What does it take to hold on to the N-acetylmuramoyl-L-alanine amidase domain-containing protein? Enzymes of this family cut the link between sugar and peptide in bacterial cell walls. The target, possibly one domain of a longer protein, reads:

Target: MKRIIIHWTAGTNQPNAHEKECYHFLIDSLGKVHNGIHKVEDNENCNDGSYAAHTGGGNTGSIGISMCGMAGFSSSKNVGKYPLTKVQCERCFKLIAELSKKYNILITPQTVMTHYEFGKAHPNATSAGKPDITFLPPFSYLSPNEIGSFIRNKAKWYLDK

The starting design is a minibinder of 87 residues:

Starting design: GAVSREELEEQAFDLFHRVNFADNRRRAARGLPTATPDYNDPAAVERFLDRMVREGRVDPELARLVLRVNRGESLTPDERRALLAAN

Structure prediction before any mutation:
């Protein structure tokens, strides 16, 4: 595996069956990690159709982590009924560090990124224009362009502890 | 309730990056280079926070508390409350 891509489900506080098909790991609002249906290794080869389909144009080689929440999000002023929680975000940062270590994935902008960052780097892919992660409610002082760097710095901090 | 060491460490990390990203925005607006010190390098963190104190961008006592937590040092109960309330 070569990449970790960070998402939100655009759903409620808990994973549903469809979301479990799309991501390798899902983190609920209480910070509990749930396994998706597909194993991480299923995304080594996406040609057989048995893989977690989390990032259009980027599924091959990519681990998908999703934080459950953000249904109804339209802006920082209208986040909907299911905002991401502090404990959930911190658990996600820890999980990135754990997976970075397990799969020997360096923490760089090219190897650990949000779906939003992937879409910006691949404007011709179906991931272009995806809004996860453009806002972190527990860290509301971050602009969209700062979130990827914050996530990577937090994951590096947990990795080196 | 009692505040865990982990909560203090998270708060110190978050405050450091809040200060750093605000400084980076100001520097970028002036066409100056931006950088984020390695948070796992206490000397780099201290140099950055000392500059922010000199520039009047962060409270000197708050900077001291962040540095103590970054170095693995203990805080008094009053210091813990001050650090957690600084958000």
């Amino acid at each position: 595996m070569k990449r970790i891509i960070i998402h939100w489900t655009a759903g409620t506080n808990q994973p549903n069956a469809h979301e479990k098909e799309c991501y390798h790991f899902l983190i609920d609002s209480l910070g509990k990690v749930h396994n998706g249906i597909h194993k991480v290794e299923d995304n080594e080869n996406c040609n057989d159709g048995s893989y977690a389909a989390h990032t259009g144009g980027g599924n091959t080689g990519s681990i998908g982590i999703s934080m459950c929440g953000m249904a109804g999000f339209s802006s920082s002023k209208n986040v909907g009924k299911y905002p991401l929680t502090k404990v959930q975000c911190e658990r996600c940062f820890k999980l990135i560090a754990e997976l970075s270590k397990k799969y020997n994935i360096l923490i760089t902008p090219q190897t650990v990124m949000t779906h939003y960052e992937f879409g910006k780097a691949h404007p011709n892919a179906t991931s272009a224009g995806k809004p996860d992660i453009t806002f972190l409610p527990p860290f509301s002082y971050l602009s969209p362009n700062e979130i990827g760097s914050f996530i990577r710095n937090k994951a590096k901090w947990y990795l080196d502890k | 309730g009692a505040v865990s060491r982990e909560e203090l460490e998270e708060q110190a990390f978050d405050l450091f990056h809040r200060v750093n990203f605000a400084d980076n925005r100001r520097r970028a607006a002036r066409g100056l280079p931006t950088a984020t010190p390695d948070y796992n390098d206490p000397a780099a963190v201290e140099r950055f926070l000392d500059r922010m104190v000199r520039e009047g961008r962060v409270d000197p006592e708050l900077a001291r508390l962040v540095l103590r937590v970054n170095r693995g040092e203990s805080l008094t109960p009053d210091e813990r409350r001050a650090l957690l309330a600084a958000n």

Structures and verdicts here are both computed: each comparison of binding rests on scoring the interface of a predicted structure, not on a measurement.

The binder lays its first helix against the target. Along that helix, Glu6, Glu9 and Glu10 form salt bridges with the target's Lys94, Lys161 and Lys86. Phe13 sits among the target's Phe150, Asn153, Lys154 and Trp157, while Asp14 pairs with Lys154 but lies close to the like-charged Glu90. His17 touches Phe150, Arg18 touches Tyr141, and Phe21 meets Leu142, Glu146 and Phe150. Arg25 forms a salt bridge with Glu146 and hydrogen-bonds to the backbone of Tyr141. Beyond the helix, the binder's Tyr39 and Asn40 reach the target's Trp157 and Asp160 from a loop.

What happens when the middle of the helix changes at two places, F13L/R18E? The modelled interaction gets weaker, so the parent sequence stays as it is. Phe13 had four target neighbours, and Leu13 keeps only Lys154 and Trp157. Glu18 still touches Tyr141, as Arg18 did, but Glu10 loses its salt bridge with Lys86. Leucine's smaller, non-aromatic side chain probably fills this patch less well, though the two swaps can't be separated.

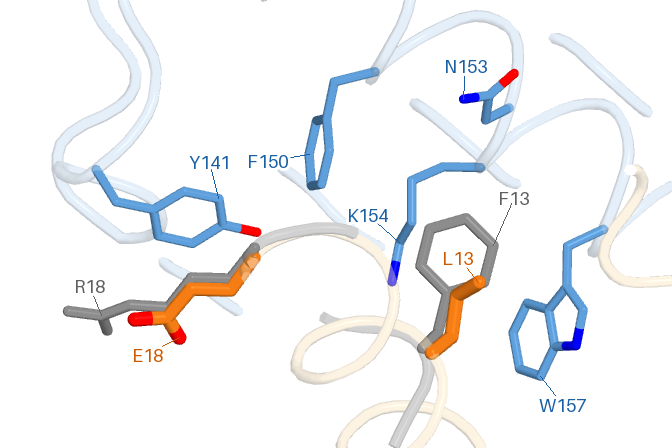
Close-up of F13L/R18E, with the old side chains in gray, the new ones in orange and the target's Tyr141, Phe150, Asn153, Lys154 and Trp157 in blue. Here and below, any dashes link polar atoms that lie close in one sampled model; the text goes by what most predictions agree on, which may be fewer bonds.

How does the far end of the helix respond to F21K/R25N? This mutant is also predicted to bind less well than the parent sequence, and it is dropped. Lys21 gains a salt bridge with Glu146 and a hydrogen bond to Ser143, but gives up Phe21's contacts with Leu142 and Phe150. Asn25 has only a faint contact with Ser143, where Arg25 had both a salt bridge and a hydrogen bond. A few new contacts appear nearby, while Glu6 loses Lys94 and Glu10 loses Tyr158. One likely factor is that a charged lysine suits the greasy part of this site poorly.

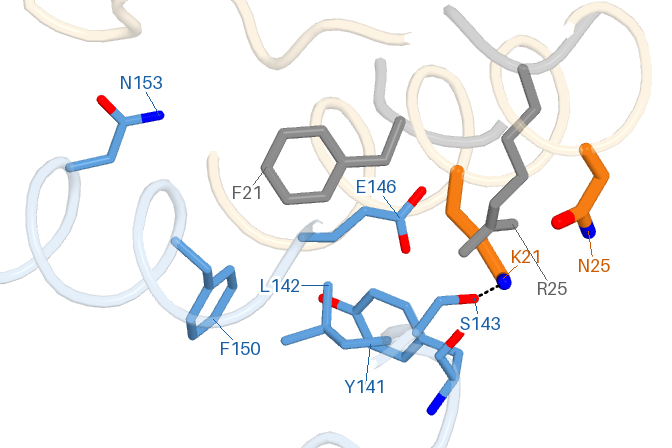
Close-up of F21K/R25N beside the target's Tyr141, Leu142, Ser143, Glu146, Phe150 and Asn153.

And if position 21 stays hydrophobic but loses its ring, in F21I/N87Q? Here the modelled interaction gets stronger, and both swaps enter the parent sequence. Ile21 touches the target's Tyr141 and Leu142, whereas Phe21 touched Leu142, Glu146 and Phe150. Residue 87, at the binder's end, has no steady target contact before or after. The list of contacts is no longer than before, since Asp14 loses its backbone hydrogen bond to Tyr141, so it doesn't explain the gain. A compact hydrophobic side chain may simply fit better here.

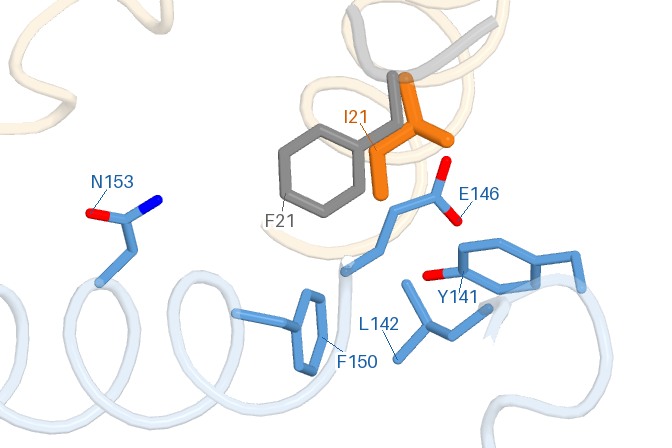
Close-up of F21I near the target's Tyr141, Leu142, Glu146, Phe150 and Asn153.

Does Glu10 need its charge? The next mutant, E10N/A43E, removes it and adds a glutamate in the second helix. The predicted binding weakens, and the parent sequence is kept. Asn10 still hydrogen-bonds to the target's Tyr158 and now touches Trp157, but the salt bridge with Lys86 is gone. Residue 43 has no steady target contact in either version. Asparagine is neutral, so it can't replace that ionic pairing, which is a plausible reason for the drop.

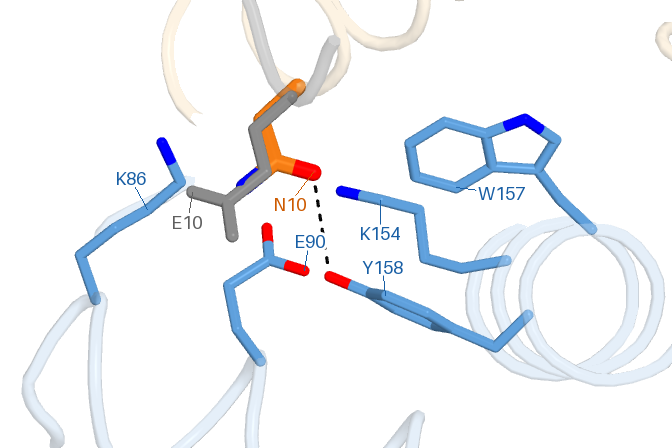
Close-up of E10N, with the target's Lys86, Glu90, Lys154, Trp157 and Tyr158.

What if the charge at position 10 is reversed while Glu6 becomes hydrophobic, as in E6V/E10K? The modelled interaction gets far weaker, so neither swap is carried forward. Val6 has no steady target contact in place of Glu6's salt bridge with Lys94. Lys10 touches Glu90 and Trp157 but loses both Lys86 and Tyr158. His17 picks up a hydrogen bond to Tyr141, while Phe13 loses Phe150. Two acidic side chains that faced target lysines are gone, which probably hurts, though their shares can't be told apart.

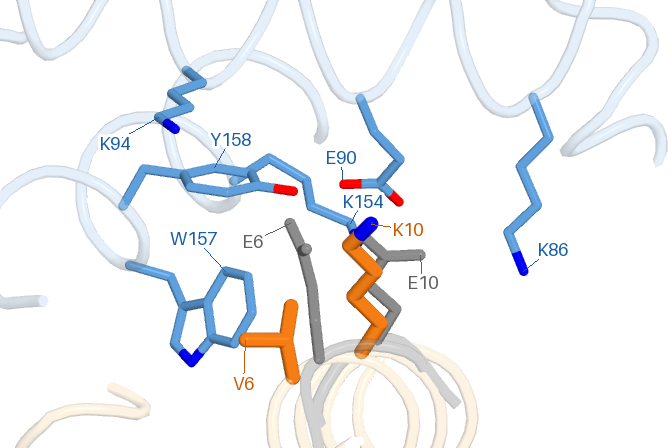
Close-up of E6V/E10K, with the target's Lys86, Glu90, Lys94, Lys154, Trp157 and Tyr158.

Would arginine at position 10 fare differently, paired with a tyrosine in E9Y/E10R? The computed binding again falls a long way, and the parent sequence remains. Tyr9 keeps Glu9's contact with Trp157 but not its salt bridge with Lys161. Arg10 touches the target's Glu90 and Trp157, without the earlier links to Lys86 and Tyr158. Glu6 also loses Lys94, and Phe13 loses Phe150. As before, swapping acids for other side chains beside target lysines likely costs favorable charge pairing.

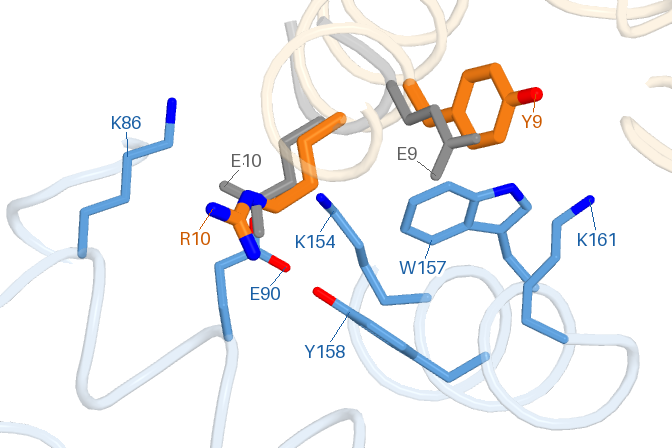
Close-up of E9Y/E10R around the target's Lys86, Glu90, Lys154, Trp157, Tyr158 and Lys161.

Can the acid at position 10 be shorter? E10D/N40D tests that, along with a new negative charge in the loop. This mutant is predicted to bind far less well, and it is set aside. In the parent sequence, Asn40 touches the target's Trp157 and Asp160 and hydrogen-bonds to the backbone of Lys156. The mutant's interface can't be modelled reliably, so there are no new contacts to read. Asp40 would bring a negative charge near the target's Asp160, a possible problem, but Asp10 could equally be to blame.

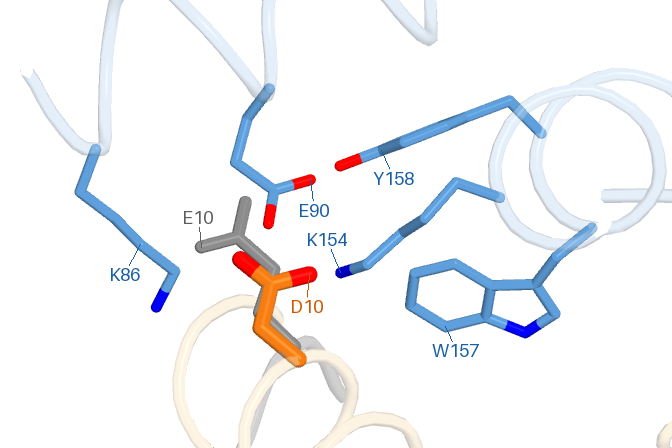
Close-up of E10D, with the target's Lys86, Glu90, Lys154, Trp157 and Tyr158.

Asp14 forms salt bridges with the target's Lys86 and Lys154 but lies near Glu90, so what does the single swap D14N do? The modelled interaction becomes much weaker, and the aspartate stays in the parent sequence. Asn14 hydrogen-bonds to both Glu90 and Lys154 and still touches Phe139. Elsewhere, Glu10 loses its salt bridge with Lys86 and Phe13 loses Phe150. Losing the ionic pairings may matter, but the contacts don't clearly account for so large a drop.

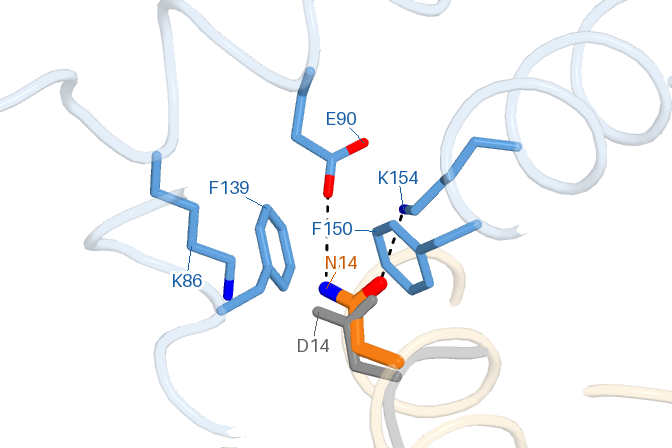
Close-up of D14N, with the target's Lys86, Glu90, Phe139, Phe150 and Lys154.

Arg25 faces the target's Glu146; what if it becomes an acid itself, in R25E? The predicted interaction gets far weaker, and the arginine is retained. It had supplied a salt bridge with Glu146 and a hydrogen bond to the backbone of Tyr141. No trustworthy placement emerges for the mutant, so its contacts can't be compared. Still, this is a lone swap, and putting glutamate opposite glutamate would be expected to cause repulsion.

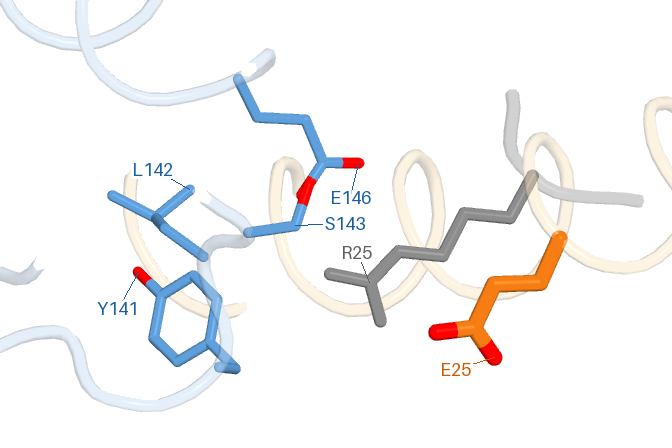
Close-up of R25E near the target's Tyr141, Leu142, Ser143 and Glu146.

How about an aromatic at position 25, with an arginine at position 6, in E6R/R25F? Computed binding drops sharply here too, leaving the parent sequence unchanged. Glu6 had paired with the target's Lys94, and Arg25 with Glu146. Again the model settles on no dependable interface, so the new contacts are unknown. Phenylalanine can't form a salt bridge and Arg6 would face a like-charged lysine; either could contribute.

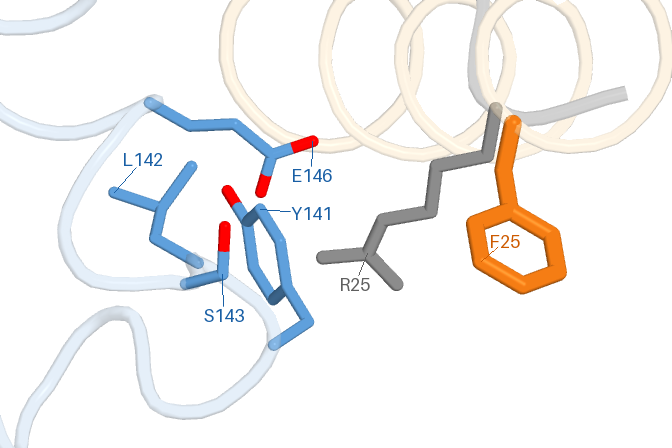
Close-up of R25F, with the target's Tyr141, Leu142, Ser143 and Glu146.

Does position 18 need a positive charge? R18Q removes it and changes nothing else. The modelled interaction is essentially unchanged, so the parent sequence keeps its arginine. Both Arg18 and Gln18 touch the target's Tyr141, though Glu10 loses its hydrogen bond to Tyr158. With no salt bridge at position 18 to begin with, the charge probably matters little.

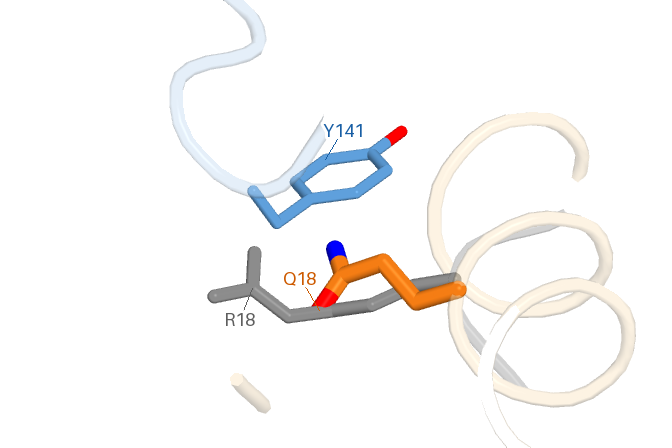
Close-up of R18Q beside the target's Tyr141.

What if two polar side chains on this face turn hydrophobic, as in H17L/R18A? The predicted interaction gets stronger, and both swaps join the parent sequence. His17 touched only Phe150, whereas Leu17 reaches the target's Phe150, Asn153 and Lys154. Ala18 keeps the contact with Tyr141. There are losses as well: Glu6 gives up Lys94, Glu10 gives up Tyr158, and Phe13 gives up Phe150. Leucine's greasy side chain likely suits the surface near Phe150, but the pair was changed together.

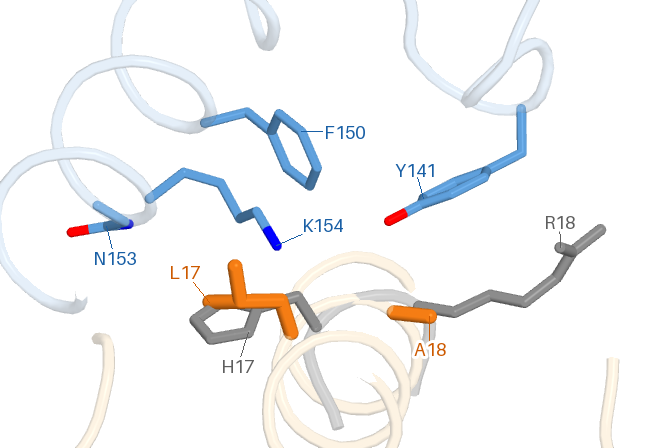
Close-up of H17L/R18A, with the target's Tyr141, Phe150, Asn153 and Lys154.

With Glu6 now making only a slight contact with the target's Lys161, does E6A make a difference? The modelled interaction stays about the same, and the glutamate remains. Ala6 has no steady target contact. Since Glu6 has no salt bridge in this version of the parent sequence, there is presumably little to lose.

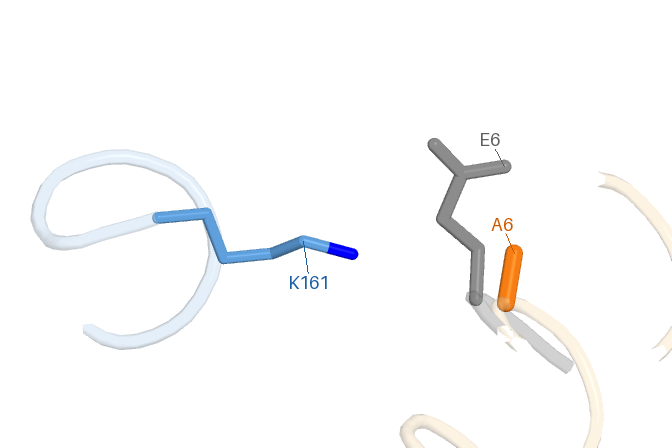
Close-up of E6A near the target's Lys161.

Does D14N behave the same way now that Leu17 and Ala18 are in place? This time the modelled interaction gets stronger, and Asn14 enters the parent sequence. Asp14's salt bridge with the target's Lys154 gives way to hydrogen bonds with Lys154 and Glu90, plus contact with Phe139. Glu6 regains Lys94 and Glu10 regains Tyr158, although Glu10 loses Lys86. A neutral side chain removes the like charge near Glu90, which may help. Asn14 made the same contacts in the earlier attempt, however, so the surrounding sequence must matter, in a way the contacts don't spell out.

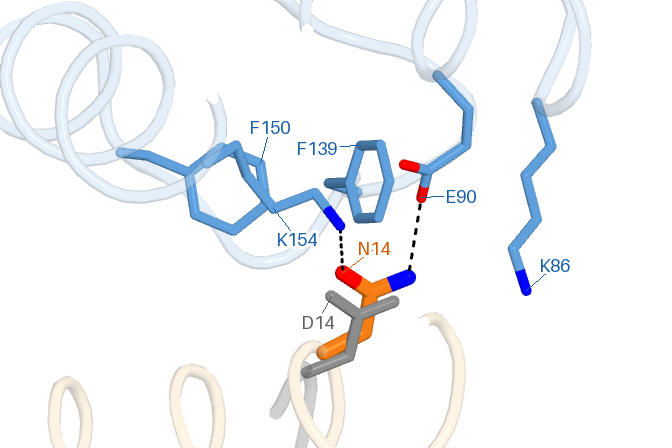
Close-up of D14N in the updated parent sequence, with the target's Lys86, Glu90, Phe139, Phe150 and Lys154.

Can flexible or greasy side chains stand in at two anchor positions, in F13M/R25L? The computed binding weakens, and both originals stay. Met13 keeps the target's Trp157 but loses Asn153 and Lys154. Leu25 still touches Glu146, without the salt bridge or the hydrogen bond to Tyr141's backbone. Asn14 gains contacts with Phe150 and Lys154, but the loop residues Tyr39 and Asn40 lose theirs with Trp157 and Asp160. An uncharged leucine can't pair with Glu146, which probably contributes.

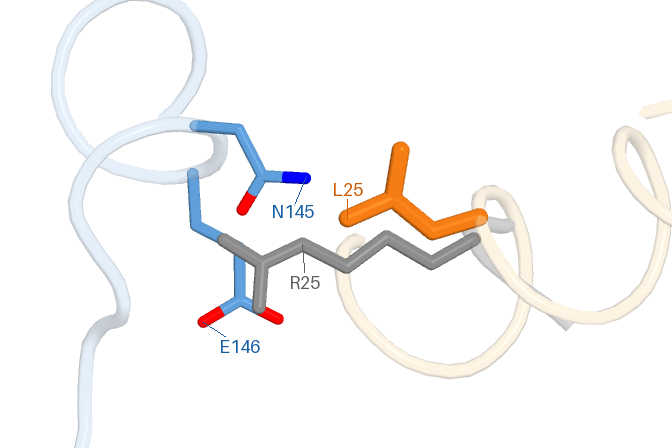
Close-up of R25L, with the old binder laid onto the new pose and the target's Asn145 and Glu146 shown.

Is there room for something larger than alanine at position 18, as in A18L? The predicted interaction gets weaker, so Ala18 stays. Leu18 touches Tyr141 just as Ala18 did, but Ile21 loses its own contact with that tyrosine. The bulkier side chain may disturb its neighbour, though this is only an inference.

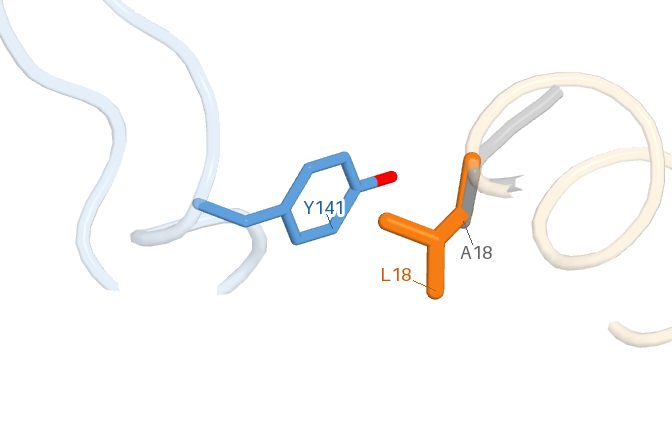
Close-up of A18L beside the target's Tyr141.

The overall best is therefore the parent sequence with Asn14 in place. It differs from the starting design by D14N/H17L/R18A/F21I/N87Q, and its modelled interaction is far stronger than the start's.

Final design: GAVSREELEEQAFNLFLAVNIADNRRRAARGLPTATPDYNDPAAVERFLDRMVREGRVDPELARLVLRVNRGESLTPDERRALLAAQ

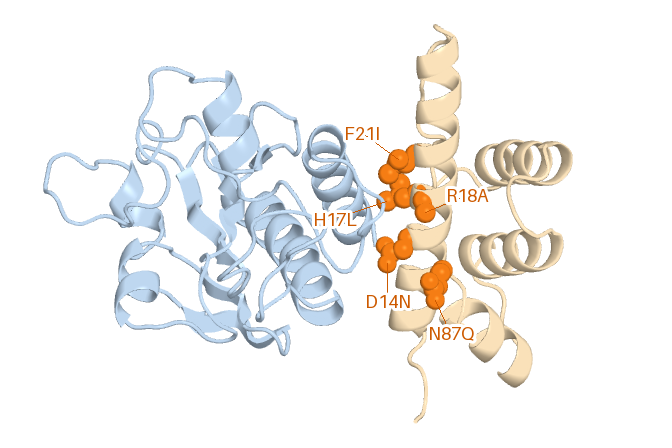
The whole final complex, target in pale blue and binder in pale orange, with the side chains that differ from the start as orange spheres.

What does this target want from a binder? The predictions favor one helix that combines a greasy centre with well-placed charges. Position 13 appears to want phenylalanine beside the target's Asn153, Lys154 and Trp157, as leucine and methionine both appeared in weaker mutants, each with a second swap. Leucine at 17 and a compact isoleucine at 21 look favorable, though each arrived with a partner; lysine at 21 is best avoided. Position 18 accepts glutamine and does well with small alanine, but not leucine.

Arginine at 25 is the firmest charge requirement, facing Glu146: every replacement weakened the prediction, and glutamate did so alone. Glutamate at 10 also looks worth keeping, since asparagine, aspartate, lysine and arginine all came in weaker mutants, always with another swap. Position 6 is more forgiving, at least once its salt bridge is absent. Asparagine at 14 is favored only alongside Leu17 and Ala18, a reminder to retest a swap when its neighbours change.